Biochemist: What surface of the target does this binder cover?

Structural biologist: A helix near the N-terminus and a neighbouring strand of GvpR, a gas vesicle protein from Bacillales. The structures I describe, and every gain, loss or neutral effect, are computed estimates rather than measurements.

Biochemist: The target sequence is: MEIIKILEVVKTFFGQYIRPVHKITHVHKSDKGWEITVEVIEEKEYMKAHAKDELVGVYSVLLSAELEIVSFQRKSLRARGAILQE

The starting minibinder, 63 residues long, is: SEEELFAMLDSIADFEFSVKIYKIIIKALKKMAKKSRGNKRKYRRLKRFIRIFKALKKEEEKQ

Modelled complex:
Amino acid sequence: MEIIKILEVVKTFFGQYIRPVHKITHVHKSDKGWEITVEVIEEKEYMKAHAKDELVGVYSVLLSAELEIVSFQRKSLRARGAILQE
Amino acid sequence: SEEELFAMLDSIADFEFSVKIYKIIIKALKKMAKKSRGNKRKYRRLKRFIRIFKALKKEEEKQ
Repeated sequence: MEIIKILEVVKTFFGQYIRPVHKITHVHKSDKGWEITVEVIEEKEYMKAHAKDELVGVYSVLLSAELEIVSFQRKSLRARGAILQE
Repeated sequence: SEEELFAMLDSIADFEFSVKIYKIIIKALKKMAKKSRGNKRKYRRLKRFIRIFKALKKEEEKQ
């Protein structure tokens, strides 16, 4: 039950306030609540000078134990289809 | 509520997750199904969603 609500809360938050979620890749229970990793397609206007590339913003989202958004931060940007490491 | 639960499941079924997240969803649904064996309708609906998420997980594994 709780995981289903967590995923819905994150989906709704990103859709309303940031950009629609592209993919959720990680959920971790922490001392402070829940930490969720979210990927978003970031669009940049590089069309005049560069080939069109889709960028993926990778966000870390922290939810409280009450399943409220505490904070979020973009941890990185990568080109979509970036080379897998390890 | 039961209706609210299944609406949320429908919503997230249209969504992409990594294989690891699909596994977590399936595990949670199996736990709920086990607790719902006294409610045949809820149990059957939960089992249907387990099959759906297993299929979605398999599709994600191909990527």

How do they fit together?

Structural biologist: The binder's first two helices lie against the target's helix, around Ile4 and Leu7. The loop between them runs along the target's strand, hydrogen-bonding to its backbone at Ile24, and the third helix reaches target Lys23. Each mutation is made in the working design, the best so far, and compared with it.

Biochemist: Is M32E predicted to harm or help the complex?

Structural biologist: To help, so it enters the working design. In helix 2, Glu32 rests against target Met1 as the methionine did, and binder Leu29 now meets Met1 too. A carboxylate may suit the region near the target's amino terminus, though no salt bridge appears.

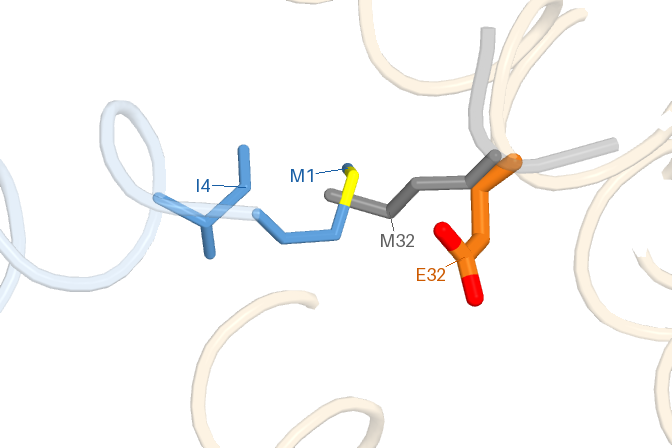
M32E beside target Met1 and Ile4, with the old side chain gray, the new one orange and target residues blue. Dashes in these pictures mark polar contacts in a single prediction; the text follows the consensus of the predictions, so the two can differ.

Biochemist: Is S18M predicted to strengthen or weaken binding?

Structural biologist: To weaken it greatly, so Ser18 stays. This loop serine pairs its backbone with target Ile24, sits against Thr25 and hydrogen-bonds to that residue's backbone. With methionine, the binder has no reliable placement. Presumably a longer side chain without a hydroxyl fits poorly so close to the strand.

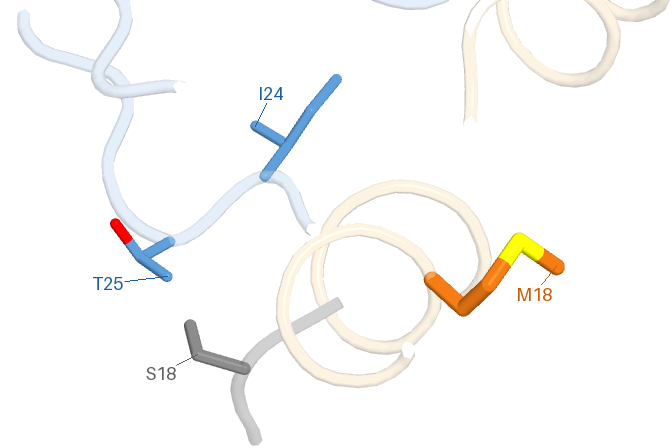
S18M laid onto the earlier design's pose, with target Ile24 and Thr25.

Biochemist: Should the M8W variant bind more or less avidly than the working design?

Structural biologist: Less avidly, by prediction, and Met8 is kept. Either side chain, projecting from helix 1, lies against target Lys5 and Glu8, and binder Leu5 even gains contact with target Ile4. The contacts don't explain the loss.

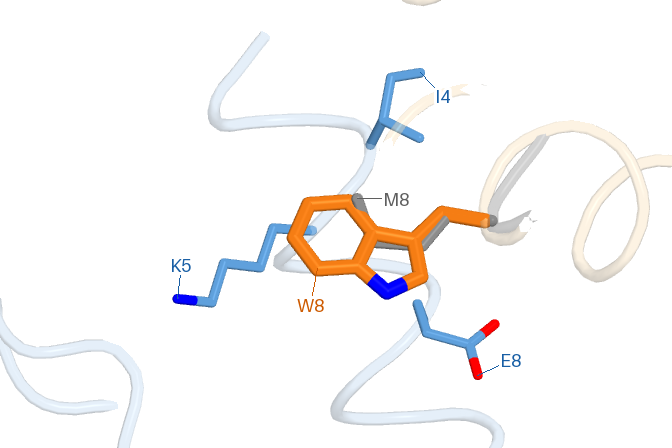
M8W with target Ile4, Lys5 and Glu8.

Biochemist: What is the expected outcome of F17Y?

Structural biologist: Much better predicted binding, and it is carried forward. In the loop, Tyr17 covers target Leu7 and Ile24 just as phenylalanine did, spanning helix and strand. Meanwhile binder Ile21 loses touch with target Leu7, and binder Ile25 with target Ile4. The added hydroxyl has no evident partner, so the reason for so large a gain is unclear.

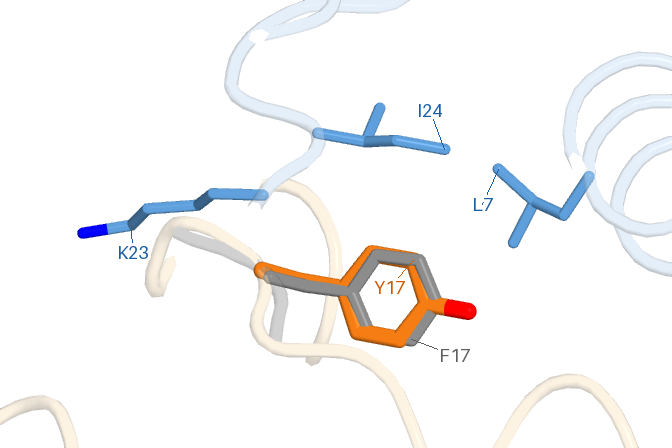
F17Y with target Leu7, Lys23 and Ile24.

Biochemist: With Tyr17 in place, does S18M make this a weaker binder?

Structural biologist: Yes, far weaker in the prediction, so it is dropped. The serine's bonds to the target backbone at Ile24 and Thr25 give way to an uncertain pose. Tyrosine next door apparently cannot compensate.

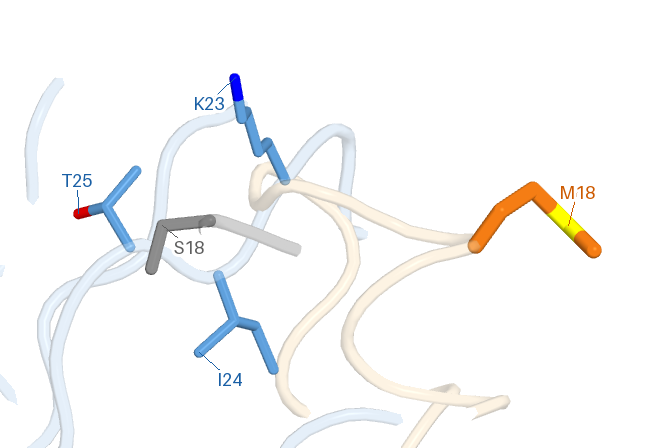
S18M overlaid on the earlier design's pose, beside target Lys23, Ile24 and Thr25.

Biochemist: In which direction does F15G push predicted binding?

Structural biologist: Upward, and Gly15 joins the working design. The loop's Phe15 leaned on target Lys11 and Val21, whereas glycine only grazes Lys11. However, binder Ile21 and Ile25 regain target Leu7 and Ile4 respectively, while binder Ile12 leaves Ile4. Removing the ring, or freeing the backbone, may let helix 2 settle more closely.

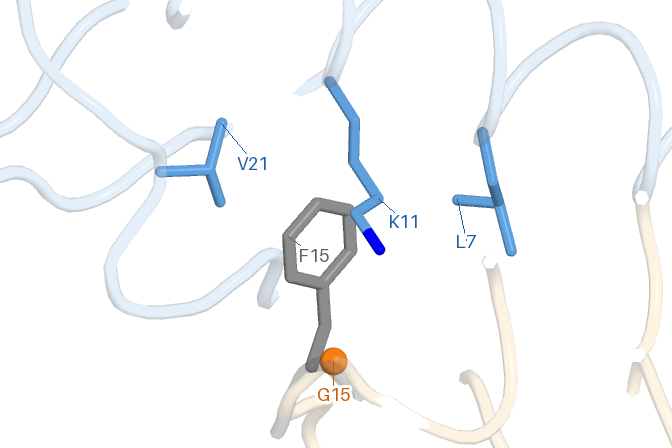
F15G with target Leu7, Lys11 and Val21.

Biochemist: Is E16P harmful or helpful to the modelled complex?

Structural biologist: Harmful, so Glu16 remains in the loop. Proline preserves the contact with target Lys23 and the backbone bond to Ile24, and adds contact with His22. But binder Ser11 loses its hydrogen bonds to target Glu8 and Lys11, with the backbone of binder Gly15 bonding to Lys11 instead. Proline's rigidity may shift the loop at the expense of helix 1.

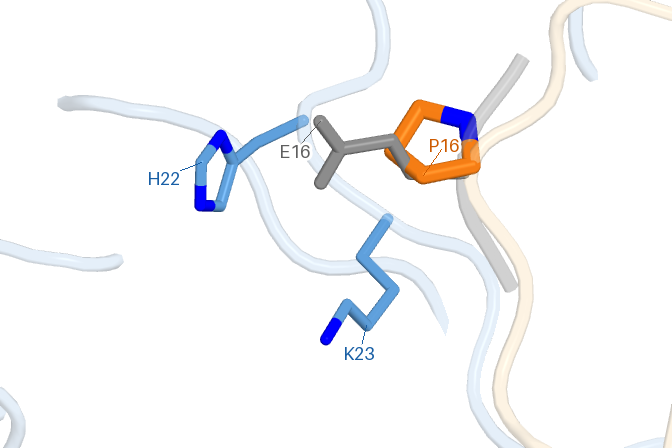
E16P with target His22 and Lys23.

Biochemist: Would E60Y strengthen or weaken binding?

Structural biologist: It is predicted to weaken it, and is not kept. Glu60, in helix 3, forms a salt bridge with target Lys23, while tyrosine finds no lasting contact. Binder Ile12 recovers target Ile4, but that seems too little to replace the charge pair.

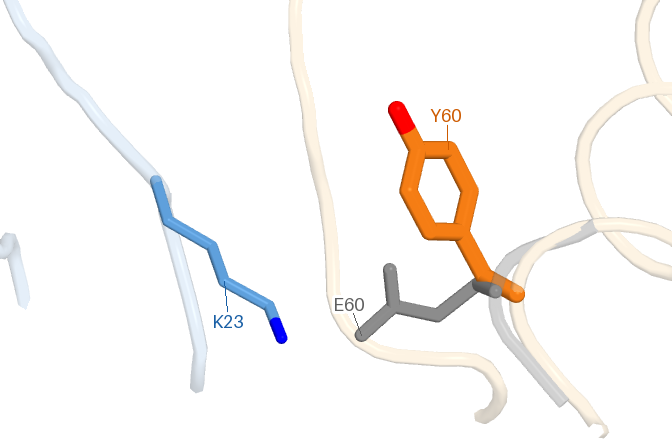
E60Y with target Lys23.

Biochemist: Is the I21N variant expected to bind less or more avidly?

Structural biologist: Far less avidly, so Ile21 stays. From helix 2, it reaches target Leu7 and the strand from Ile24 through Val27. Asparagine offers only a hydrogen bond to the backbone of target Ile24. That polar bond is probably a poor exchange for broad hydrophobic packing.

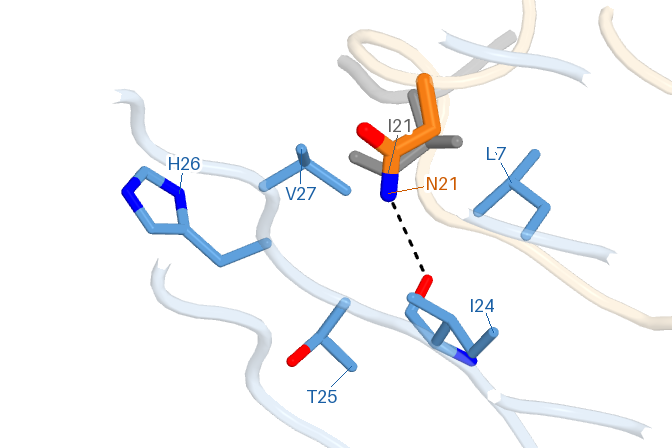
I21N with target Leu7, Ile24, Thr25, His26 and Val27.

Biochemist: What should we expect from Y17E?

Structural biologist: Sharply diminished binding is predicted, and Tyr17 is retained. Its ring lay across target Leu7 and Ile24, whereas the glutamate design cannot be placed with confidence. A carboxylate is costly to bury, and would probably cover those nonpolar side chains badly.

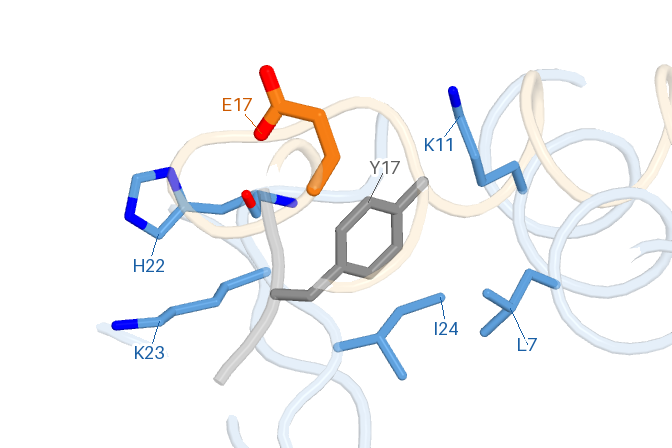
Y17E laid onto the earlier design's pose, with target Leu7, Lys11, His22, Lys23 and Ile24.

Biochemist: Now that the loop carries Gly15, does S18M weaken the binder?

Structural biologist: Yes, predicted binding falls steeply, and the working design is unchanged. Serine holds the target strand at Ile24 and Thr25, while methionine again yields no dependable arrangement. Whatever freedom glycine adds, it does not seem to accommodate the larger residue.

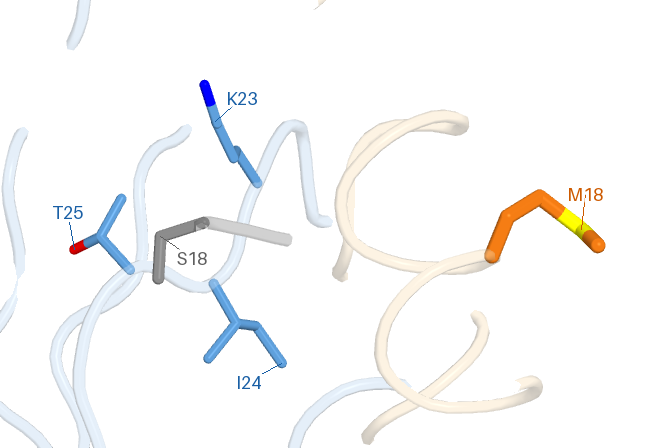
S18M superimposed on the earlier design's pose, near target Lys23, Ile24 and Thr25.

Biochemist: Which way does S11D move binding?

Structural biologist: Predicted binding stays about where it was, so Ser11 remains in helix 1. Serine hydrogen-bonds to target Glu8 and has a backbone hydrogen bond with Lys11. Aspartate keeps the latter and adds a salt bridge to Lys11, but puts its negative charge against Glu8 in place of the hydrogen bond. Attraction and repulsion plausibly cancel.

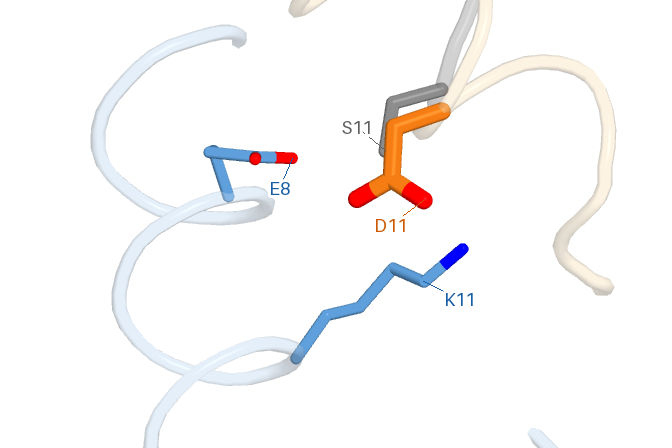
S11D with target Glu8 and Lys11.

Biochemist: Does Y17R help or harm the complex?

Structural biologist: It is predicted to do severe harm, and is set aside. Tyrosine's fit on target Leu7 and Ile24 is replaced by no trustworthy pose at all. Since both charges fare badly, the likelier problem is trading an aromatic ring for a charged group of either sign.

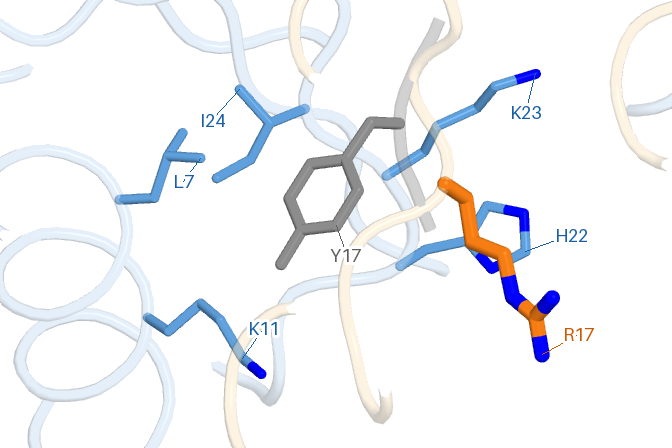
Y17R overlaid on the earlier design's pose, with target Leu7, Lys11, His22, Lys23 and Ile24.

Biochemist: Is K20Y predicted to strengthen or weaken binding?

Structural biologist: Neither; it comes out about the same, and Lys20 stays. This helix 2 lysine only brushes target His26, whereas tyrosine rests against it. The added contact seems to be worth little, perhaps because it lies at the rim of the interface.

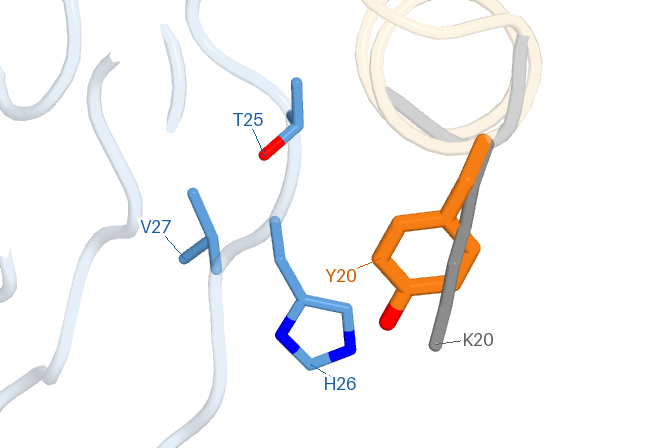
K20Y with target Thr25, His26 and Val27.

Biochemist: Would the E16W variant bind more or less avidly than the working design?

Structural biologist: About equally, as modelled, so Glu16 is kept. Tryptophan maintains the contact with target Lys23 and the backbone bond to Ile24, and also reaches His22. Proline reached His22 too, without a net benefit. I infer that this position works mainly through its backbone and tolerates bulk better than constraint.

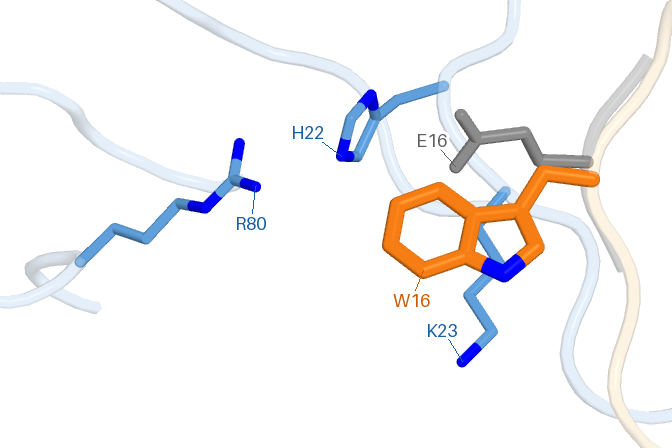
E16W with target His22, Lys23 and Arg80.

Biochemist: What is the expected effect of Y17D?

Structural biologist: Greatly reduced binding, by prediction, so it is not adopted. The ring that covered target Leu7 and Ile24 is gone, and no convincing complex emerges. Aspartate, charged and shorter than glutamate, presumably suits that nonpolar patch no better.

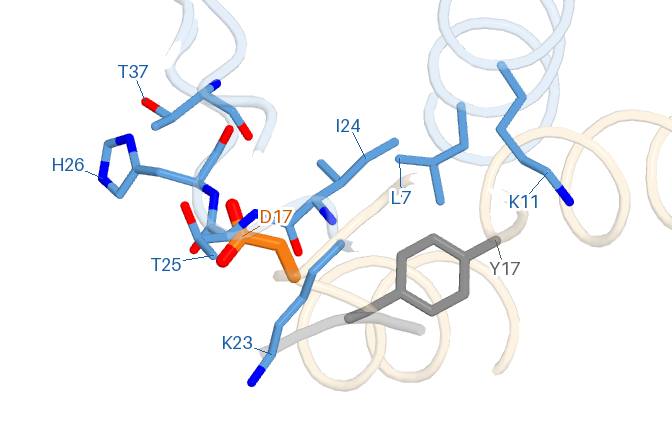
Y17D laid onto the earlier design's pose, with target residues including Leu7, Lys23, Ile24 and Thr25.

Biochemist: Does L29Y make this a weaker binder?

Structural biologist: Yes, it is computed to be much weaker, so Leu29 stays. In helix 2, leucine touches target Met1, while tyrosine meets Ile4 instead. Binder Leu5 also loses target Met1, although binder Ile12 regains Ile4. The larger ring may disturb how both helices close around the target's N-terminus.

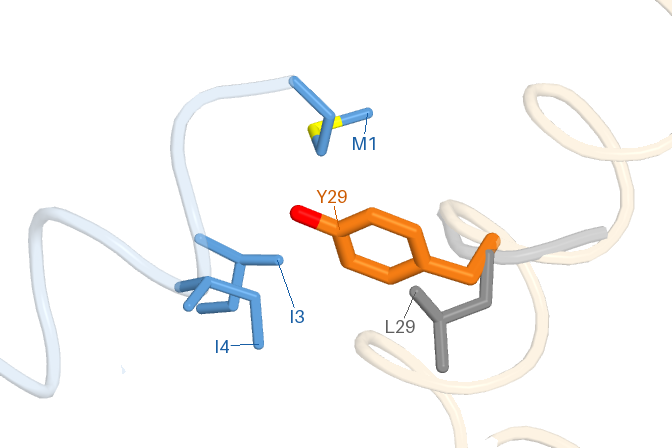
L29Y with target Met1, Ile3 and Ile4.

Biochemist: Which design ranks best overall?

Structural biologist: The one carrying M32E, F17Y and F15G. It is predicted to bind far better than the starting design, and its interface is modelled with confidence.

Its sequence is: SEEELFAMLDSIADGEYSVKIYKIIIKALKKEAKKSRGNKRKYRRLKRFIRIFKALKKEEEKQ

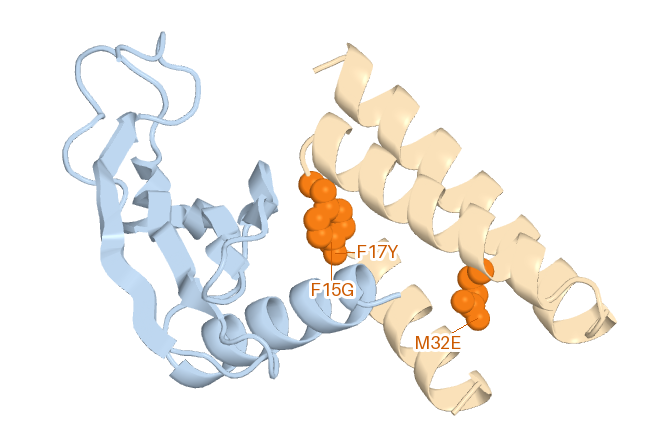
The whole final complex, with the target pale blue, the binder pale orange and the side chains that differ from the start as orange spheres.

Biochemist: So what does this target want from a binder?

Structural biologist: The predictions favor nonpolar cover for the target's Leu7 and Ile24, together with backbone pairing along its strand. Binder positions 17, 18 and 21 appear central. Position 17 favors an aromatic ring, with tyrosine well ahead of phenylalanine. Position 18 favors a small, hydrogen-bonding serine over methionine, the only alternative tried. Position 21 favors a hydrophobic side chain such as isoleucine, spanning the target's helix and strand.

Around that centre, the predictions prefer the binder's Leu29 and Glu32 beside target Met1, Met8 against the target helix, glycine over phenylalanine at 15, and an acidic residue at 60 facing target Lys23. Binder positions 11, 16 and 20 accept aspartate, tryptophan and tyrosine respectively, but the extra contacts bring no clear predicted gain.

They argue against charge at binder position 17, a long side chain at 18, a polar one at 21, proline at 16, and large rings at 8, 29 or 60.